# Designing a minibinder against an eel interferon

The target, an interferon from Anguilliformes (eels) or possibly one domain of it: MGDAVTQRISNPQTLNRLYEHTTNLQAVERIIFIHEAVNSIHELYINYAKHDGVTWDPKKLQEFQVKLHRQASELQQCIRKLKSRASHPSSYKKIKTYFKRLLLESKNYSTSDWEAVRAEVLIHLRRLDILGSVEQ

The starting binder, 70 residues long: SLEGLSDEEKEDLILDQLDKRYFRIRRFMRAFRRKMLRKRLAKSGGKDKKAAAELEEIDEEEAEDAAEEN

Here is the predicted structure of the unmutated complex.
């Protein structure tokens, strides 16, 4: 019937190709991509916490936000230690643009829109886990 | 898919995925840093004491994460 809000920003095939491309990048470039995604998800959930229709257990939502912040900070410190020798690949720019659009539109999201966002974030987290498991 | 899961089950699932990714990504970052530090140390003929100290710190971080993960 209606499309999920996340599909209006990017279709599933485009996101699949983005992650496949990133899998083939160097380790430092994959770390940079992972950091951008984690940081963006953290910012997104700061906005979710302000939404009147939050359905999460408050303690679990807070735990999720704290863990996202911690992971983003550790990734950022790792990147700083690498002295930023890698350029930012096109997949980094595309994921950054995707999350910027999602974040901006999220200010007007309903409770059902946020449920679609949670499903999408779960997919992102699973794909980020795969990126972090690739040796070299 | 998330179909058929209660709200509580969805919350638990996404938290579990974040936790699993956390330890896996930390292992990834450590492996990469070890590789770079070992190259630095070898190039210096074993004289880069800062690289050697950082390698020991990574071992300590790994032991702490293994204890926390279990």
């Amino acid at each position: 019937m209606g499309d999920a809000v996340t599909q209006r920003i990017s279709n599933p095939q485009t996101l699949n190709r983005l992650y496949e491309h990133t899998t083939n990048l160097q380790a430092v470039e994959r770390i940079i991509f992972i950091h951008e995604a984690v940081n963006s998800i953290h910012e997104l959930y700061i906005n979710y916490a302000k939404h009147d229709g939050v359905t999460w257990d408050p303690k679990k939502l807070q735990e999720f936000q704290v863990k996202l912040h911690r992971q983003a900070s550790e990734l950022q410190q790792c990147i700083r230690k690498l002295k930023s020798r890698a350029s930012h690949p096109s997949s980094y720019k595309k994921i950054k643009t995707y999350f910027k659009r999602l974040l901006l539109e999220s200010k007007n999201y309903s409770t059902s829109d946020w449920e679609a966002v949670r499903a999408e974030v779960l997919i992102h987290l699973r794909r980020l886990d795969i990126l972090g498991s690739v040796e070299q | 898919s998330l179909e058929g899961l209660s709200d509580e089950e969805k919350e638990d699932l996404i938290l579990d995925q974040l936790d699993k990714r956390y330890f896996r990504i930390r292992r990834f970052m450590r492996a990469f840093r070890r590789k770079m530090l070992r190259k630095r140390l070898a190039k210096s003929g074993g004289k880069d004491k800062k690289a050697a100290a950082e390698l020991e710190e990574i071992d300590e971080e790994e032991a702490e994460d293994a204890a926390e993960e279990n």

The binder's first helix lay across a mostly helical face of the target. One end met the target's W56, F64 and L122, flanked by K60 and R118. The middle passed K67, Q71, L125 and D129, and the far end reached V28, I31, C78 and L82.

All structures and shifts in binding described here came from computation, and none was checked by experiment. Each variant carried replacements in the binder and was compared with the current lead, initially the starting design.

## M29L and F32E

The binder's M29 lay against the target's I31, L75 and C78, and F32 against A27, V28, I31 and L82. With both replaced, the modelled interaction held about steady, and the lead was unchanged. L29 kept methionine's partners, as suits a similar nonpolar side chain. E32 retained only A27 and I31, suggesting that a ring was dispensable there.

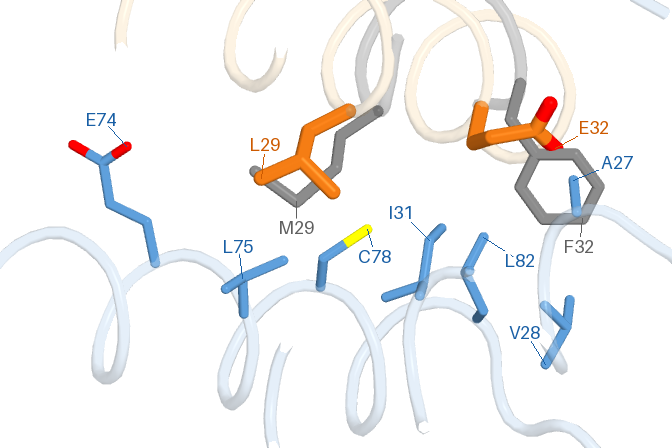
M29L and F32E near the target's V28, I31, L75 and C78, with old side chains gray, new ones orange and target residues blue. Throughout, dashed lines are the polar contacts of just the one model drawn; a bond that most other predictions lack is treated as absent in the text.

## F28L and M29K

The binder's F28 touched the target's A27, R30, I31 and G132, beside M29 on its nonpolar patch. The modelled interaction got weaker, and the pair was dropped. No reliable pose emerged. Burying lysine's charge may have been costly, but the two effects could not be separated.

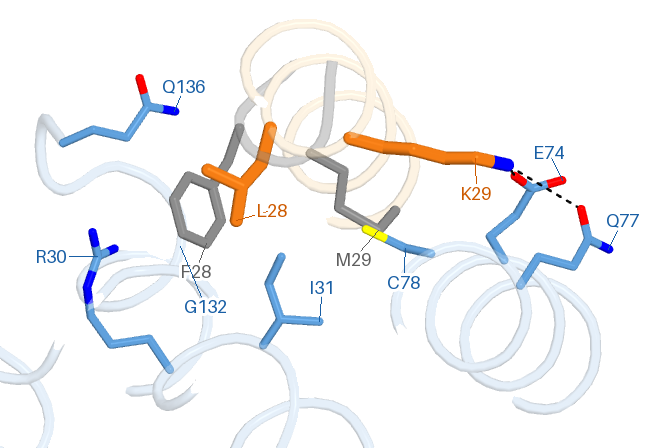
F28L and M29K with the target's R30, I31, C78 and G132.

## M29Y

Tyrosine alone replaced the methionine that met the target's I31, L75 and C78. The modelled interaction barely moved, so M29 stayed. Y29 touched C78 and L82, perhaps trading one nonpolar surface for another.

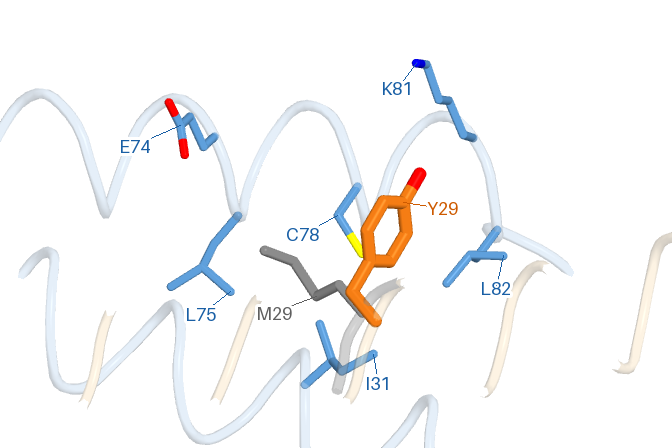
M29Y among the target's I31, L75, C78 and L82.

## L2V and K10R

The binder's L2, in the opening loop, rested on the target's A119 and L122, while K10 lay along R118. These replacements made no real difference to the modelled interaction and were not kept. V2 only grazed L122 and R10 only grazed R118, so the original contacts probably contributed little.

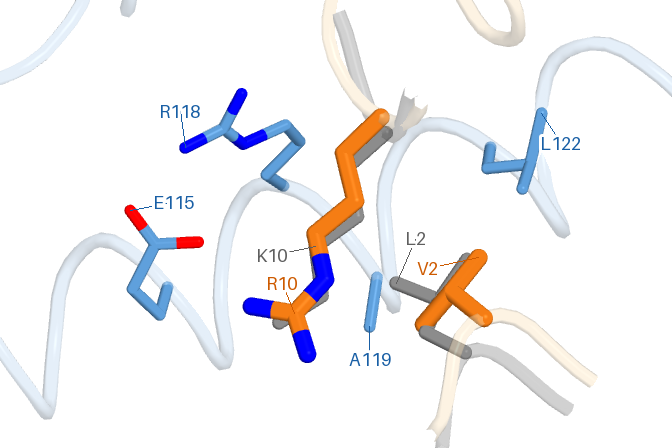
L2V and K10R beside the target's R118, A119 and L122.

## F28Y

This replacement added a hydroxyl to the binder ring that touched the target's A27, R30, I31 and G132. The modelled interaction was essentially unchanged, and F28 remained. Y28 kept most of that packing and hydrogen-bonded to R30, a bond that may merely have replaced one to water.

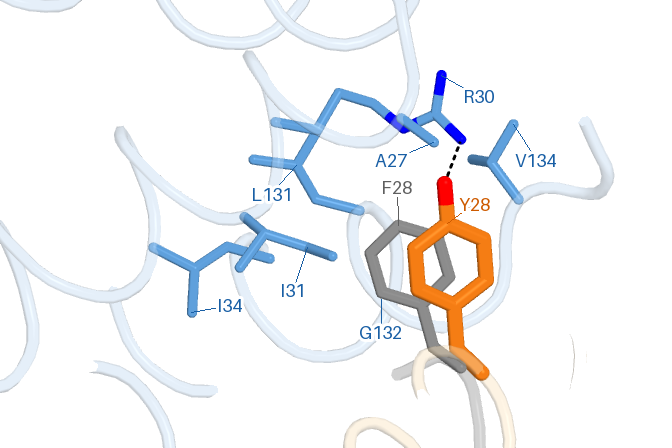
F28Y with the target's A27, R30, I31 and G132.

## L18H and F28L

The binder's L18 sat mid-site against the target's F64, K67, L68, Q71 and L125, and F28 covered the patch around I31. The modelled interaction got much stronger, making this variant the current lead. H18 touched only K67 and Q71, and L28 only I31. Histidine may suit those polar neighbors, but the reduced contacts did not explain the gain, and neither replacement could be credited alone.

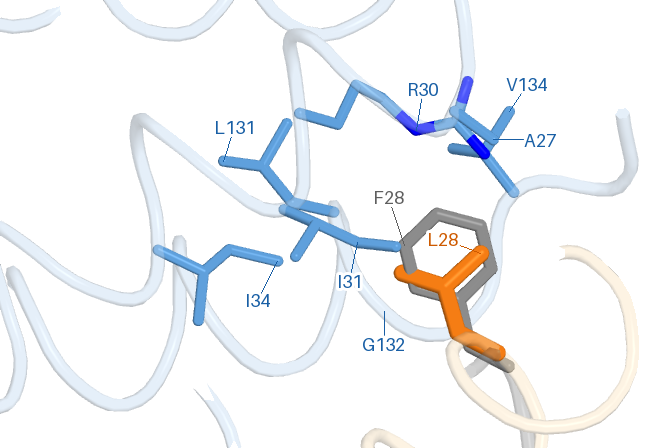
F28L near the target's A27, R30, I31 and G132.

## L28V

Valine shortened the binder side chain that rested on the target's I31. The result was a far weaker modelled interaction, so L28 stayed. V28 touched G132 instead. Phenylalanine, tyrosine and leucine had all reached I31, and valine was probably too short. Its branching near the backbone also suits helices less well.

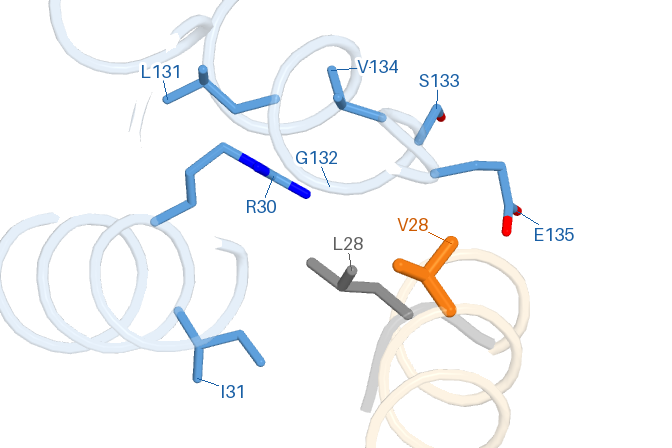
L28V near the target's I31 and G132.

## R24Q and M29K

The binder's R24 formed a salt bridge with the target's D129, and M29 lay among I31, E74, L75 and C78. The modelled interaction weakened sharply, and both replacements were discarded. The pose could not be placed with confidence, as in the earlier M29K variant. That cast suspicion on the lysine, although losing the salt bridge may also have mattered.

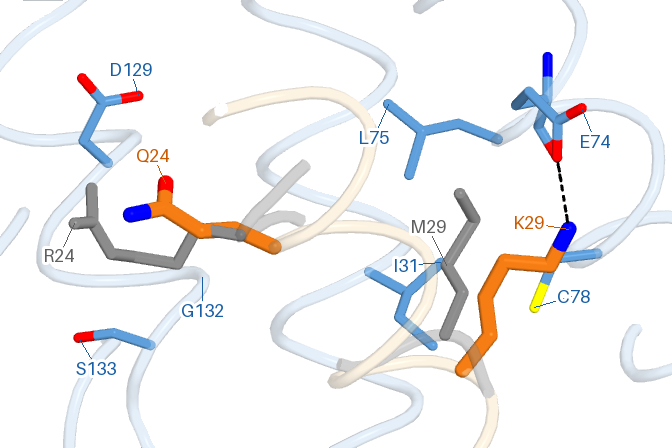
R24Q and M29K with the target's I31, L75, C78 and D129.

## L13K

In the current lead, the binder's L13 had no persistent contact with the target. With lysine there, the modelled interaction got stronger, and this variant became the lead. K13 made no lasting contact either, so the interface offered no explanation. An exposed lysine may simply have suited the binder's helix, whose first turns were rich in acidic residues.

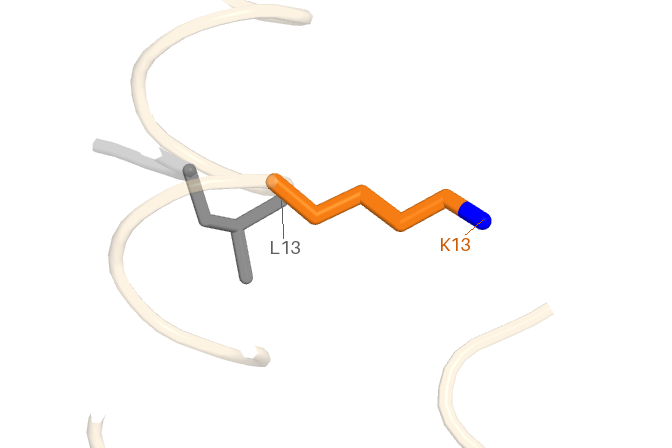
L13K, with no target residue close enough to be drawn.

## I14K

The binder's neighboring I14 leaned on the target's L122 and R126. Lysine here made the modelled interaction much weaker and was not retained. No dependable pose was found. The replacement probably removed nonpolar cover from L122 while bringing a positive charge toward an arginine.

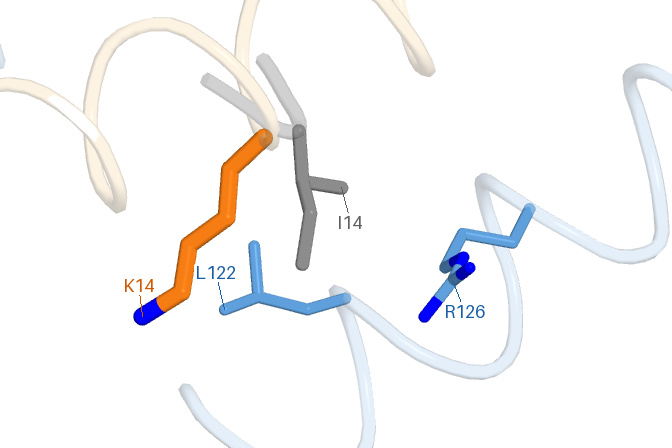
I14K laid onto the earlier design's pose, with the target's L122 and R126.

## M29F

A rigid ring replaced the binder's flexible M29, which touched the target's I31, E74, L75 and C78. A large weakening of the modelled interaction followed, and methionine stayed. F29 met I31, C78 and L82, and the binder shifted, losing the salt bridge from its E11 to the target's R118. Tyrosine had been tolerated in the starting design, so the room for a ring may depend on the surrounding sequence and pose.

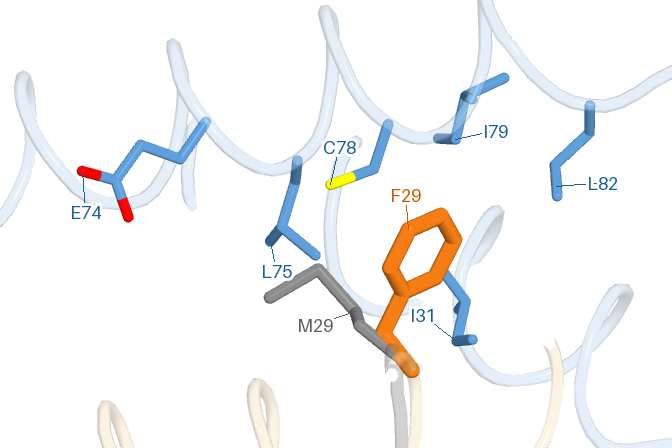
M29F among the target's I31, L75, C78 and L82.

## Y22K and R24Q

The binder's Y22 lay on the target's Q71 and hydrogen-bonded to E74, while R24 now hydrogen-bonded to S133. The modelled interaction came out weaker, leaving the lead in place. In a shifted pose, K22 sat near the target's R70 and Q24 touched E135. Repulsion from R70 and the loss of both hydrogen bonds were plausible causes.

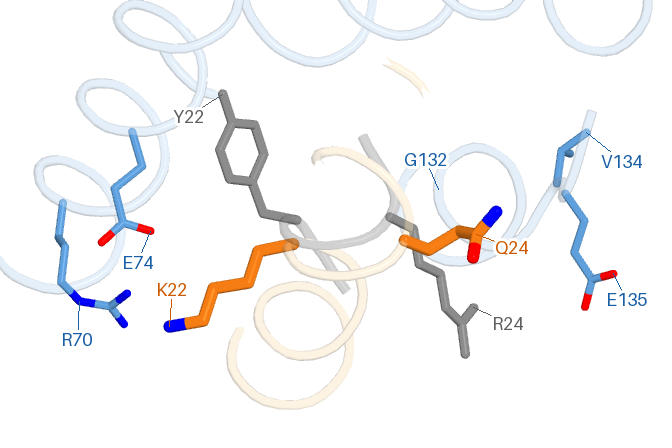
Y22K and R24Q with the target's R70, E74 and E135, the old binder laid onto the new pose.

## E11T and Y22R

The binder's E11 touched the target's W56 and L122 and paired with R118, and Y22 bridged Q71 and E74. This variant weakened the modelled interaction and was set aside. The binder moved, with T11 meeting W56 and K60 and hydrogen-bonding to R118, while R22 hardly reached Q71. Neither basic replacement had reproduced tyrosine's bond to E74, a possible shared cause, though neither was tested alone.

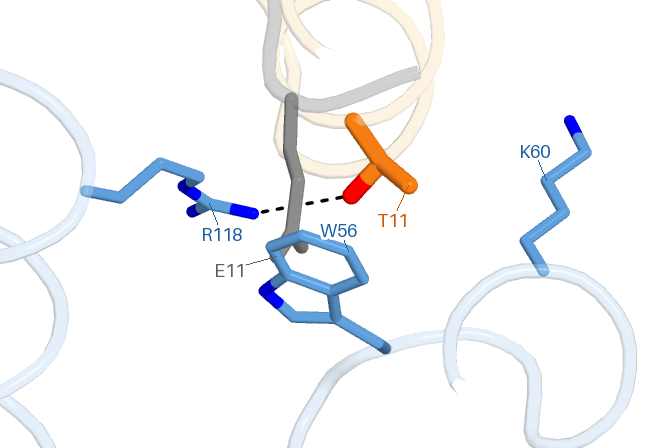
E11T with the target's W56, K60 and R118, the old binder laid onto the new pose.

## F32I

At the far end of the site, the binder's F32 touched the target's V28 and L82. Isoleucine left the modelled interaction much as it was and was not adopted. I32 met A27, V28 and I31, while the binder's M36 picked up L82. This edge of the interface again appeared accommodating.

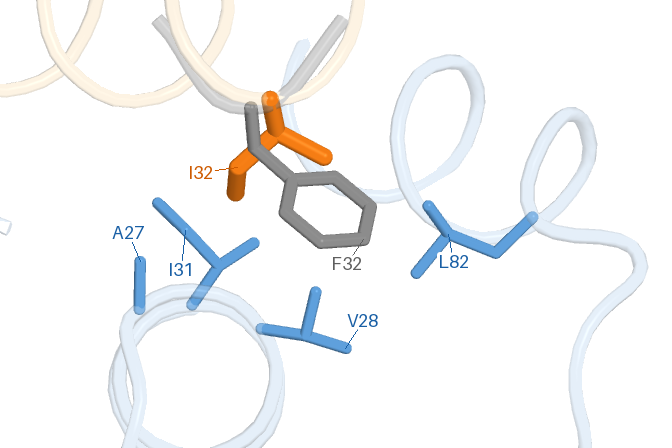
F32I with the target's A27, V28, I31 and L82.

## L15S and F32L

The binder's L15 nestled against the target's W56, F64 and L122, and F32 against V28 and L82. The modelled interaction got far weaker, so neither replacement was kept. The pose shifted, and S15 retained W56 and F64 but lost L122, while L32 met A27, V28, I31 and L82. Given the earlier tolerance at position 32, a small polar serine in a nonpolar cluster was the likelier, though unproven, cause.

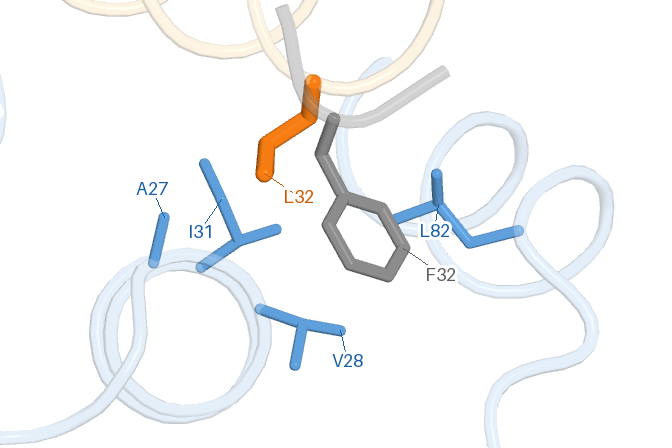
F32L with the target's A27, V28, I31 and L82.

## L2W and D19N

The binder's L2 now only brushed the target's R126, and D19 formed a salt bridge with K67. No appreciable change appeared in the modelled interaction, and the lead stood. In a shifted pose, W2 lay on R118, A119 and L122 and hydrogen-bonded to E115, while N19 hydrogen-bonded to K67. The added contacts may have been offset by lost salt bridges, including that from the binder's E11 to R118.

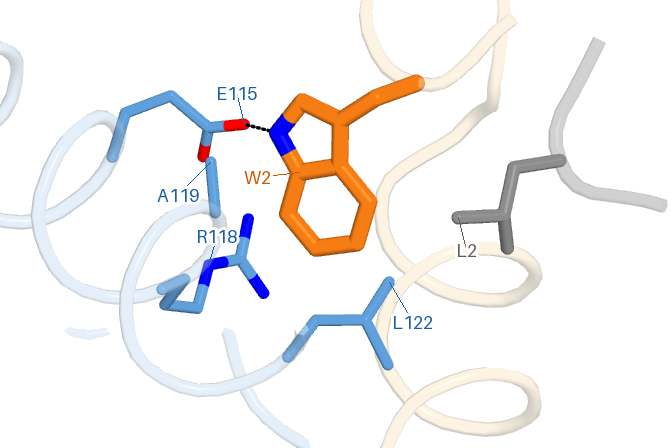
L2W with the target's E115, R118, A119 and L122, the old binder laid onto the new pose.

## D19E and R21N

The binder's D19 paired with the target's K67, and R21 lay against D129. Together the replacements made the modelled interaction stronger, and the variant became the current lead. The pose shifted, leaving E19 scarcely in touch with K67, while N21 stayed against D129 and hydrogen-bonded to the backbone of L125. That bond may have helped, as may glutamate's greater preference for helices, but the contributions were not separated.

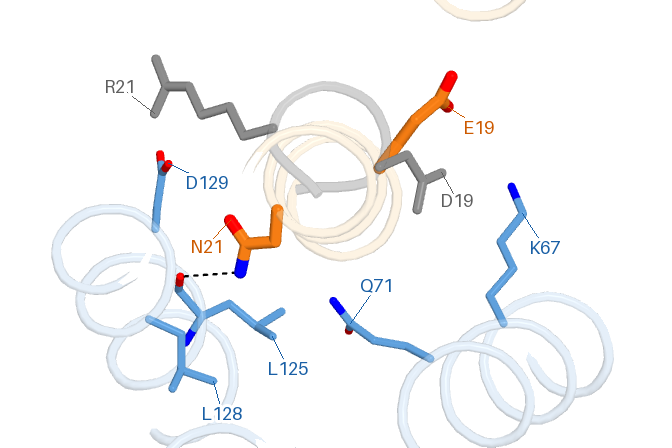
D19E and R21N with the target's K67, L125 and D129.

## The final design

The best design overall carried L13K, L18H, D19E, R21N and F28L. Its interface was confidently predicted, and its modelled interaction was far stronger than that of the start.

Its sequence: SLEGLSDEEKEDKILDQHEKNYFRIRRLMRAFRRKMLRKRLAKSGGKDKKAAAELEEIDEEEAEDAAEEN

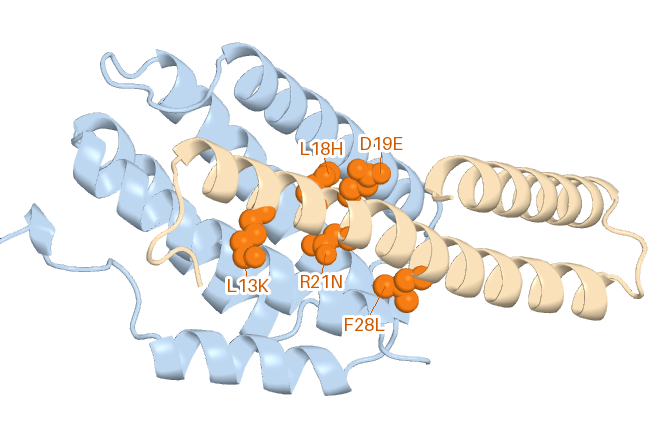
The final complex, with the target pale blue, the binder pale orange and side chains that differ from the start as orange spheres.

## What this target wants from a binder

The predictions favored two nonpolar anchors. Binder positions 14 and 15 covered the target's W56, F64 and L122 with isoleucine and leucine. Positions 28 and 29 met the patch around I31, L75 and C78, with leucine long enough to reach I31 and methionine flexible enough to fit beside it.

Between the anchors, the favored side chains could form hydrogen bonds: the binder's H18 to the target's Q71, N21 to the L125 backbone and Y22 to E74, with R24 pairing with D129. Most of this evidence came from paired replacements. Lysine was favored at position 13, while positions 2 and 32 appeared permissive.

The predictions argued against lysine at 14, valine at 28 and, in the later lead, phenylalanine at 29. Less certainly, they disfavored serine at 15, lysine at 29 and positive charge at 22, near the target's R70. Extra contacts alone were a poor guide to predicted binding strength.